Designing a minibinder for an EthD domain-containing protein

The surface this binder covers is a helical stretch and its adjoining loops on an EthD domain-containing protein from Alphaproteobacteria. Nonpolar side chains fill the middle of the patch, and glutamates lie at either end. The binder, 65 residues long, lays two helices across it. Every structure and binding outcome here is computed, and none has been measured.

Target sequence: MIKVTILYPNTPGSKFDFDYYLSVHMPLSIARLGAAMTSITVERVVDPGAPWPSPQYTAICSFICESRAAYEAAFFPHMAELQADIPNYTDTEQVVLVSEIAIDHCTPATPADWTIAHA

Starting binder: RRASRASRRRRIRRALRQLRWFLRALEYFAEKAGNPGASPEERKIALKIYKQLYEQYKKLLLLLN

Predicted structure:
Amino acid sequence: MIKVTILYPNTPGSKFDFDYYLSVHMPLSIARLGAAMTSITVERVVDPGAPWPSPQYTAICSFICESRAAYEAAFFPHMAELQADIPNYTDTEQVVLVSEIAIDHCTPATPADWTIAHA
Amino acid sequence: RRASRASRRRRIRRALRQLRWFLRALEYFAEKAGNPGASPEERKIALKIYKQLYEQYKKLLLLLN
């Protein structure tokens, strides 16, 4: 199981159109990648104010794929179409992270209660 | 005009980044499709993705003219 995380930078003067992202881009992405994307989460990063620093990102999208191969087969055939839509909601360059899930569920009880996922 | 010129430069830089990502992806799947260490099924899937990316890349080049 892998997690794909897309981070949209929060830099001075940058733009992120959440309404377009949620109503147009995400439905397009779901239609193209289909069942390969599970556990989809879109987050609006909040600025908590002092004493916390200004956040480095304004938006986060994450989802789970069964494998890197499943992600590759779902995404790359649609790469041009999906990337061509990006300027409609942001003028930033997103950061894409691919990670292996080590802990899927964590209870606050003790570390001994954790189930650790290994590749 | 500076604002218009800055906007044009941002669009060009985005297009060049997109082109570089396509070239990296094409190289990756071409290598995977030709890798004798990969299974016949893995090579077949990689070749299918490569062909789809190549068609997208050709369309991108036409738009960038």
């Amino acid at each position: 199981m892998i997690k794909v995380t897309i981070l949209y930078p929060n830099t001075p003067g940058s733009k992120f159109d959440f309404d377009y992202y949620l109503s147009v881009h995400m439905p397009l992405s779901i239609a193209r990648l289909g069942a390969a994307m599970t556990s989809i989460t879109v987050e609006r990063v909040v600025d908590p104010g002092a004493p916390w620093p200004s956040p480095q990102y304004t938006a986060i999208c994450s989802f789970i794929c069964e494998s890197r191969a499943a992600y590759e087969a779902a995404f790359f055939p649609h790469m041009a179409e999906l990337q061509a839509d990006i300027p409609n909601y942001t003028d930033t360059e997103q950061v894409v992270l691919v990670s292996e899930i080590a802990i899927d569920h964590c209870t606050p009880a003790t570390p001994a209660d954790w189930t650790i996922a290994h590749a | 005009r500076r604002a218009s010129r800055a906007s044009r430069r941002r669009r060009i830089r985005r297009a060049l980044r997109q082109l570089r990502w396509f070239l990296r992806a094409l190289e990756y799947f071409a290598e995977k499709a030709g890798n004798p260490g990969a299974s016949p099924e893995e090579r077949k899937i990689a070749l299918k993705i490569y062909k789809q990316l190549y068609e997208q890349y050709k369309k991108l080049l036409l738009l960038l003219n």

In the starting model, the binder's first helix runs from the target's Pro87 and Glu93, past Phe76, to Glu72. Its second helix meets the target between Ala73 and Ala80. Each mutant is made from the current lead, initially this starting binder, and compared with it.

1. Does p.Ala25Met leave binding intact? No, it is predicted to impair binding severely. The binder's Ala25, on the first helix, rests against the target's Phe76. With methionine there, the complex can no longer be modelled reliably. The likely reason is space: a methyl group lets the helix lie close to the aromatic ring, and a longer side chain would push the two apart.

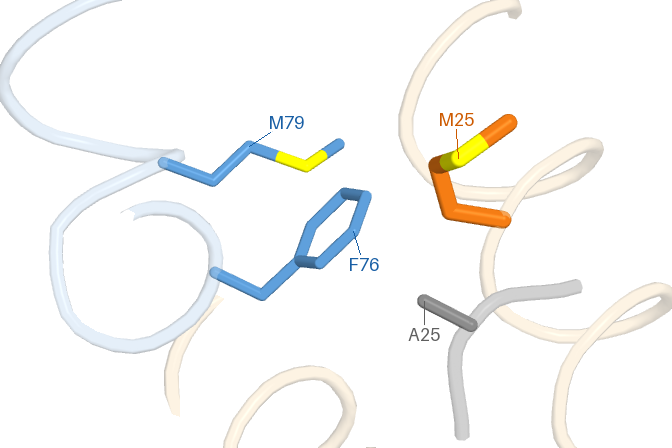
Replacement p.Ala25Met beside the target's Phe76 and Met79, with the old side chain gray, the new one orange and target residues blue. Dashes in these pictures mark polar contacts in a single prediction; the discussion ignores those that don't recur across predictions.

2. Would p.Phe29Tyr hurt how this binder sticks to the target? Yes, it's predicted to hurt a great deal. One turn along from Ala25, the binder's Phe29 lies against the target's Glu72 and Phe76. Tyrosine adds only a hydroxyl, yet no dependable bound arrangement emerges. Perhaps the ring's tip has no room for it, or the polar group would be buried without a partner.

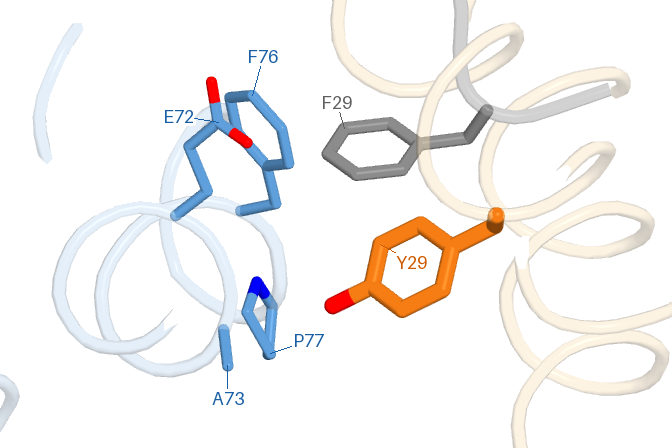
Replacement p.Phe29Tyr near the target's Glu72, Ala73, Phe76 and Pro77.

3. Should I prioritize p.Arg17Glu + p.Ala25Glu when choosing which binders to make? No, deprioritize it; predicted binding falls steeply. In the first helix, Arg17 touches the target's Glu93 and Ala25 touches its Phe76. The mutant's placement is too uncertain to read contacts from. One new glutamate would face a like charge and the other would crowd a nonpolar ring, so either could be responsible.

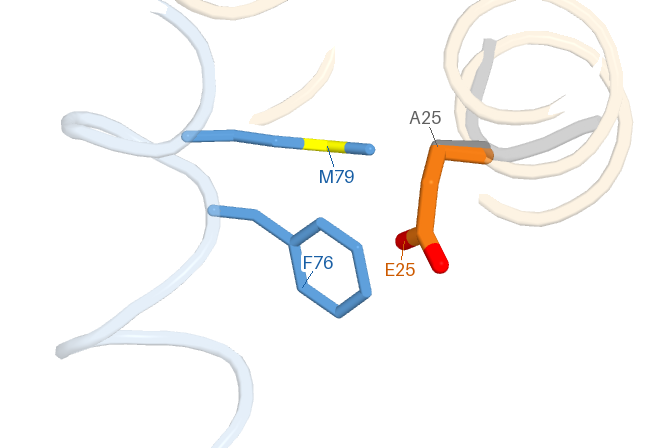
Replacement p.Ala25Glu, laid onto the earlier design's pose, by the target's Phe76 and Met79.

4. Would you keep the p.Ile49Leu mutant or drop it? Keep it; modelled binding improves. On the second helix, Ile49 touches only the target's Ala73, whereas leucine also reaches Glu72 and Pro77. Elsewhere, the binder's Trp21 picks up the target's Val96. Leucine is the same size but branches farther from the backbone, which seems to suit this spot. The mutant becomes the current lead.

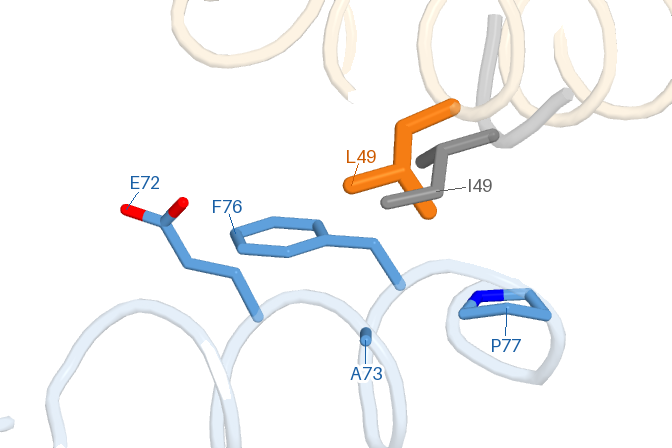
Replacement p.Ile49Leu among the target's Glu72, Ala73, Phe76 and Pro77.

5. Is the interaction with the target likely to be reinforced by p.Gln56Ile? No, it is likely to be badly undermined, according to the prediction. Gln56, on the second helix, hydrogen bonds to the target's backbone at Phe76, Pro77, Met79 and Ala80, and leans on Ala80. Isoleucine's side chain cannot form hydrogen bonds, and the mutant finds no convincing position on the target. The amide probably helps fix the helix in place.

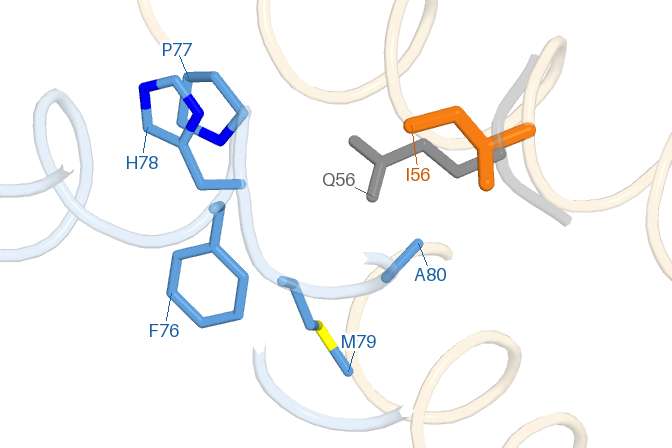
Replacement p.Gln56Ile next to the target's residues Phe76 through Ala80.

6. Does p.Leu49Tyr leave binding intact? No, the model expects a major loss. The binder's Leu49 nestles among the target's Glu72, Ala73 and Pro77, and with tyrosine the predicted complex becomes unreliable. A site that accepts isoleucine and prefers leucine may be too shallow for a long, rigid ring.

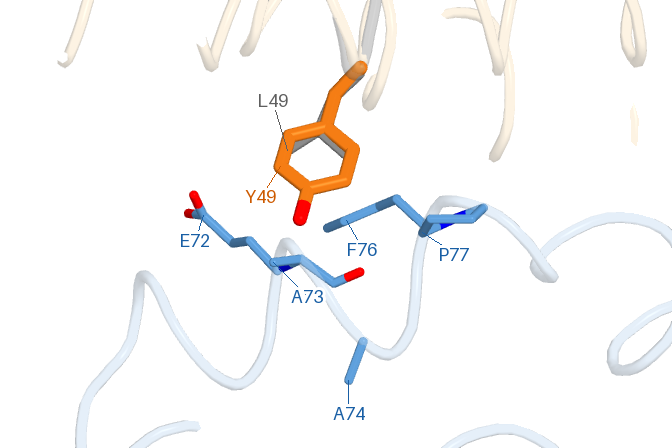
Replacement p.Leu49Tyr, laid onto the earlier design's pose, near the target's Glu72, Ala73 and Pro77.

7. Would p.Arg14His + p.Leu47Ala hurt how this binder sticks to the target? No, it is predicted to help considerably. Arg14, on the first helix, touches the target's Pro87. Histidine keeps that contact, adds Ile86 and hydrogen bonds to the target's backbone at Gln83, while the binder's Arg17 gains a hydrogen bond to the backbone of the target's Asp91. Position 47, on the second helix, has no lasting target contact in either form. A compact ring with polar nitrogens is a plausible source of the gain, but neither replacement is tested alone. Both pass into the current lead.

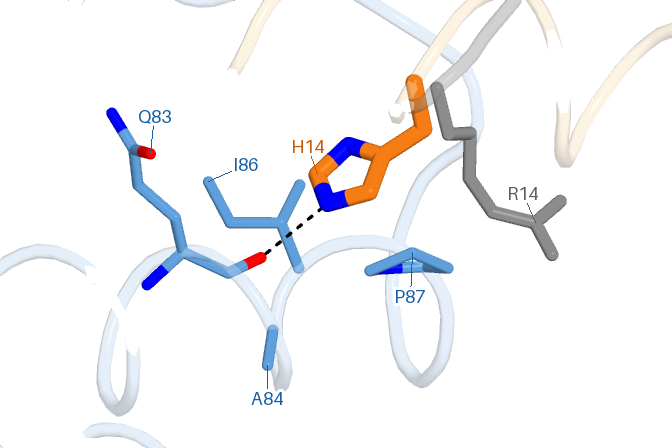
Replacement p.Arg14His beside the target's Gln83, Ala84, Ile86 and Pro87.

8. Should I prioritize p.Gln56Phe? No, deprioritize it; computed binding drops sharply. Phenylalanine still touches the target's Ala80 but gives up all of glutamine's hydrogen bonds to the backbone. Along the same binder helix, Leu49 loses the target's Glu72 and Ala73, and Gln52 loses Pro77. Together with the isoleucine result, this suggests that nonpolar bulk cannot stand in for the amide.

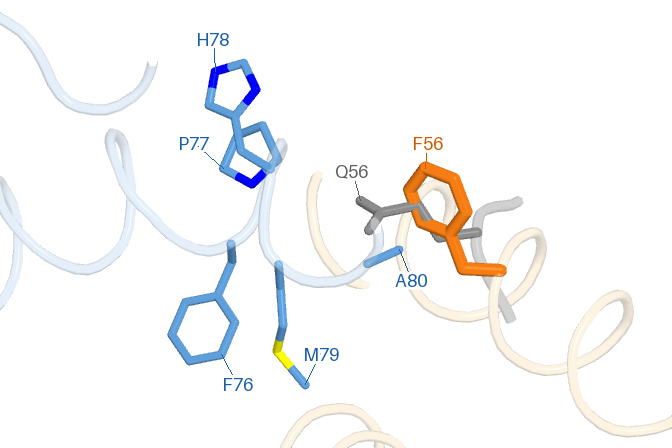
Replacement p.Gln56Phe next to the target's residues Phe76 through Ala80.

9. Would you keep the p.Leu53Phe mutant or drop it? Drop it; predicted binding suffers heavily. Leu53, on the second helix, sits against the target's Phe76 and Met79 in the nonpolar center of the patch. Phenylalanine is also hydrophobic, yet it yields no trustworthy complex. Its larger, flat ring presumably fits poorly where leucine's branched tip lies.

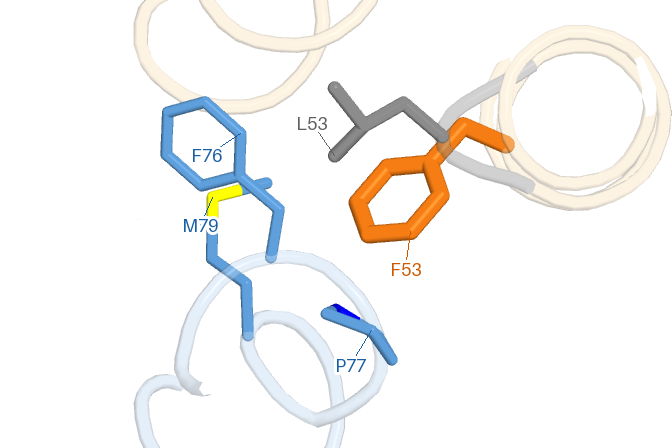
Replacement p.Leu53Phe by the target's Phe76, Pro77 and Met79.

10. Is the interaction likely to be reinforced by p.Arg17Leu? No, it is expected to weaken. In the current lead, Arg17 lies along the target's Glu93, forms a salt bridge with it and hydrogen bonds to the backbone of Asp91. Leucine retains only the contact with Glu93. The positively charged tip therefore appears to matter beside this acidic loop, which also fits the earlier mutant carrying glutamate here.

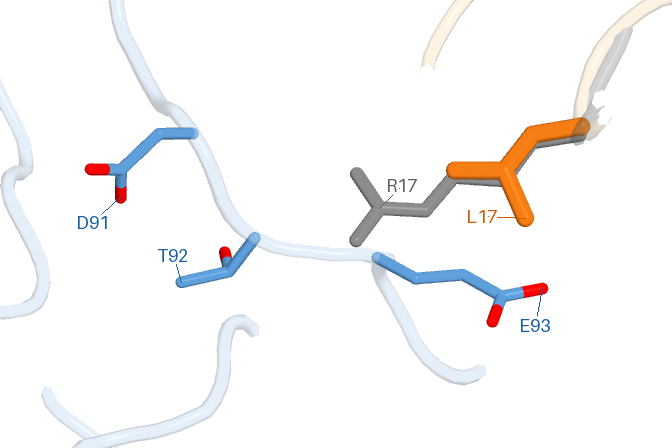
Replacement p.Arg17Leu facing the target's Asp91, Thr92 and Glu93.

11. Does p.Arg20Ile leave binding intact? No, it impairs binding in the prediction. Arg20, a turn beyond Arg17 on the first helix, also forms a salt bridge with the target's Glu93. Isoleucine, shorter and uncharged, makes no consistent contact with the target. The second arginine seems to contribute even though the first already pairs with this glutamate.

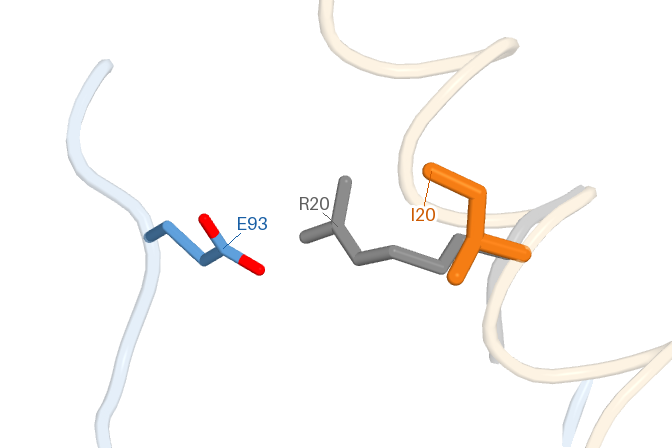
Replacement p.Arg20Ile opposite the target's Glu93.

12. Would p.Leu53Asn hurt how this binder sticks? Yes, the predicted damage is large. Asparagine resembles leucine in outline but would present a polar amide to the target's Phe76 and Met79, and the model cannot place this mutant with any certainty. Since phenylalanine fares badly too, the position apparently needs both the right size and a nonpolar surface.

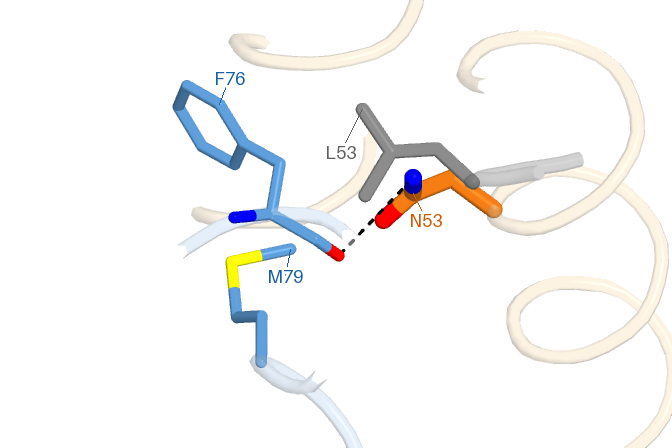
Replacement p.Leu53Asn by the target's Phe76 and Met79.

13. Should I prioritize p.Gln18Met? Yes, prioritize it; predicted binding rises. Gln18, on the first helix, touches the target's Gln83, and methionine extends that contact to Ala80 and Ala84. The binder's Trp21 trades the target's Val96 for Gln83, Ile86 and Glu93, while its Tyr28 loses a hydrogen bond to the target's Arg68. A flexible nonpolar chain probably covers the small alanines better than an amide does. This mutant is now the current lead.

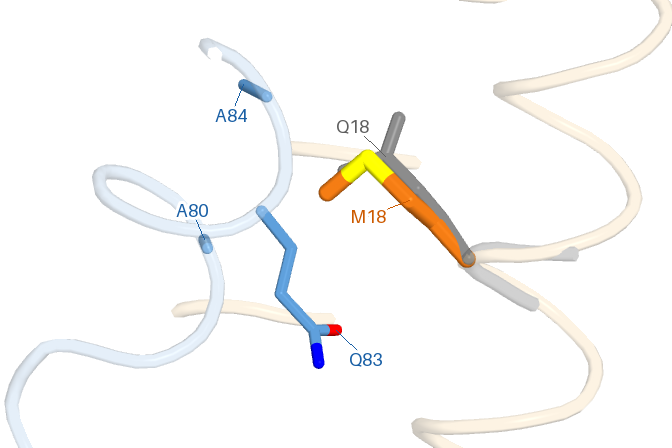
Replacement p.Gln18Met against the target's Ala80, Gln83 and Ala84.

14. Would you keep the p.Arg10Gln mutant or drop it? Either way; computed binding hardly shifts. Arg10, early in the first helix, touches the target's Asp91 without a salt bridge, and glutamine makes the same contact. The charge appears dispensable at this edge of the interface. The current lead retains arginine.

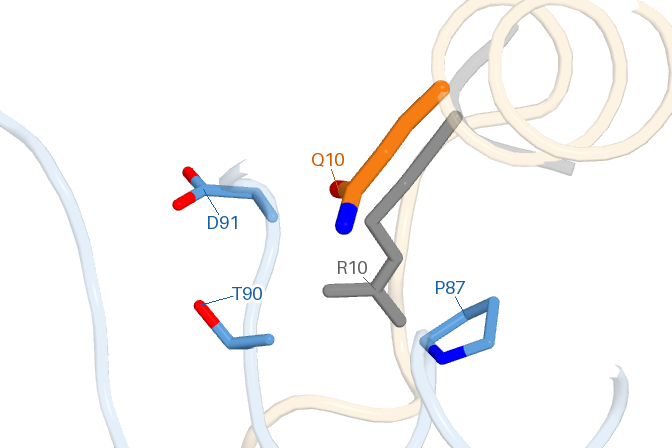
Replacement p.Arg10Gln near the target's Pro87, Thr90 and Asp91.

15. Is the interaction likely to be reinforced by p.Leu49Tyr, now that the current lead has changed? No, it is again predicted to be severely undermined. This time tyrosine settles against the target's Glu72, Ala73 and Phe76 and hydrogen bonds to the backbone of Ala73, giving up leucine's contact with Pro77. On the binder's other helix, Ala25 loses the target's Phe76, and Tyr28 loses its contact and hydrogen bond with Glu72. The ring seems to make room for itself at that helix's expense.

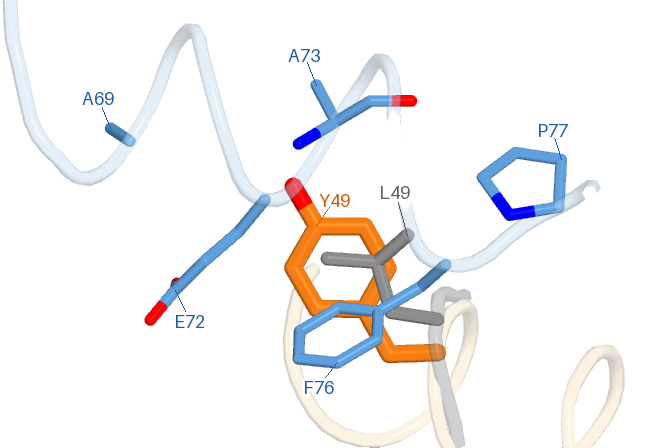
Replacement p.Leu49Tyr among the target's Glu72, Ala73, Phe76 and Pro77.

16. Does p.Arg10Tyr leave binding intact? No, modelled binding weakens. Tyrosine keeps arginine's contact with the target's Asp91, adds Pro87 and Thr92, and hydrogen bonds to the backbone of Thr92. However, the binder's Arg17 loses its hydrogen bond to Asp91, Arg20 its salt bridge with Glu93, and Trp21 its contact with Ile86. The bulky ring may shift the helix, costing more than it gains locally.

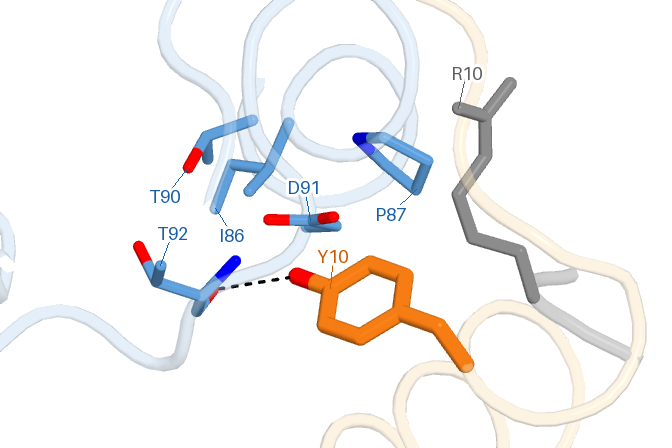
Replacement p.Arg10Tyr near the target's Pro87, Asp91 and Thr92.

17. Would p.Arg10Met hurt how this binder sticks? No, the prediction shows no real effect. Methionine touches the target's Asp91, as arginine does, and also reaches Pro87, with no apparent benefit. As with glutamine, a slender, flexible side chain seems to be accepted here regardless of charge. The replacement is not carried forward.

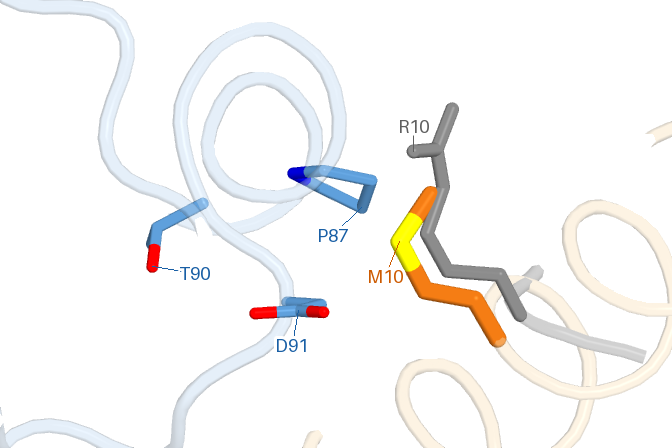
Replacement p.Arg10Met near the target's Pro87, Thr90 and Asp91.

18. Should I prioritize p.Arg5Pro? There is no particular reason to; predicted binding is essentially unchanged. Neither arginine nor proline at binder position 5 stays in touch with the target. Proline usually disrupts helices, but this close to the start of the chain any distortion probably spares the interface. The current lead stands.

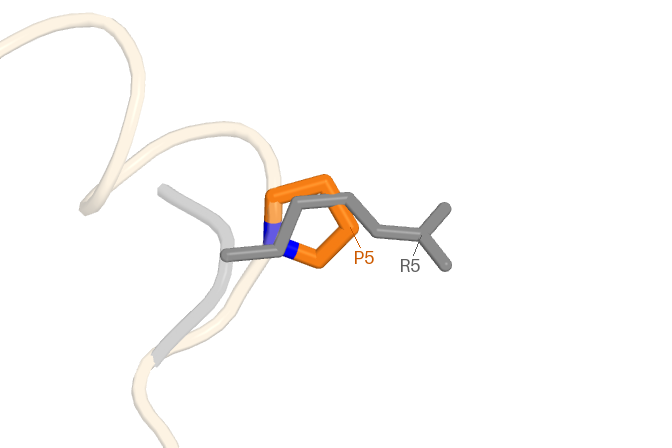
Replacement p.Arg5Pro, with no target residue close enough to be drawn.

19. Would you keep the p.Phe22Leu + p.Gln52Asn mutant or drop it? Drop it; binding is predicted to suffer. On the first helix, Phe22 covers the target's Met79 and Ala80, whereas leucine only grazes Met79. On the second, asparagine preserves Gln52's contact with the target's Pro77. The binder's Trp21 moves from the target's Gln83 and Ile86 to Met79, and Arg17 loses its hydrogen bond to Asp91, though Tyr28 regains one to Arg68. Reduced nonpolar coverage is a reasonable explanation, but the two replacements cannot be separated.

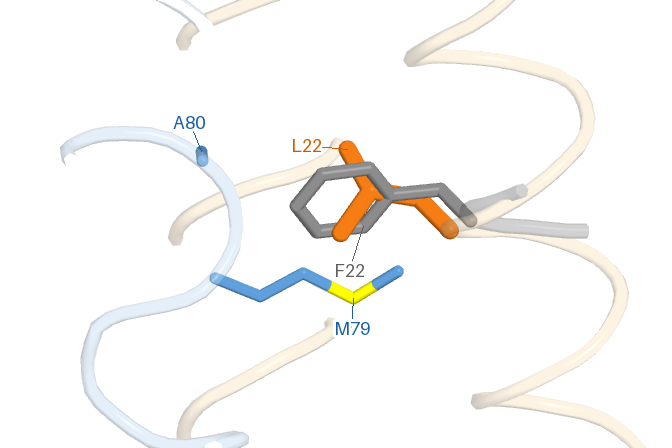
Replacement p.Phe22Leu by the target's Met79 and Ala80.

The best design overall is mutant 13, which carries p.Arg14His + p.Gln18Met + p.Leu47Ala + p.Ile49Leu. Its interface is modelled with confidence, and it is predicted to bind far better than the starting binder.

Final binder: RRASRASRRRRIRHALRMLRWFLRALEYFAEKAGNPGASPEERKIAAKLYKQLYEQYKKLLLLLN

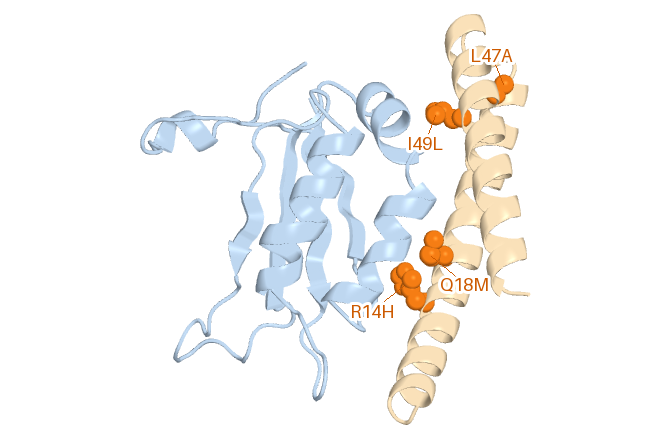
The whole final complex, with the target pale blue, the binder pale orange and the side chains that differ from the start as orange spheres.

What does this target want from a binder? Around the target's Phe76 and Met79, the predictions favor closely fitted nonpolar side chains: alanine at binder position 25, phenylalanine at 29, leucine at 53 and, less certainly, phenylalanine at 22. Leucine at 49 and methionine at 18 extend that coverage over the target's alanines.

The predictions also favor specific polar partners: glutamine at binder position 56 for the target's backbone, and arginines at 17 and 20 for its Glu93. Histidine is favored at 14, with the caveat that it arrives together with alanine at 47. The binder's Trp21 meets the target's Gln83, Ile86, Glu93 and Gln94, and its Tyr28 and Lys32 engage Glu72, but none of these three is varied. Binder position 5 tolerates proline, and position 10 accepts the flexible side chains tried.

The predictions argue against extra bulk at binder positions 25, 29, 49 and 53, a polar side chain at 53, nonpolar ones at 17, 20 and 56, and tyrosine at 10. They particularly disfavor a ring that gains contacts of its own while pulling other binder residues away from the target.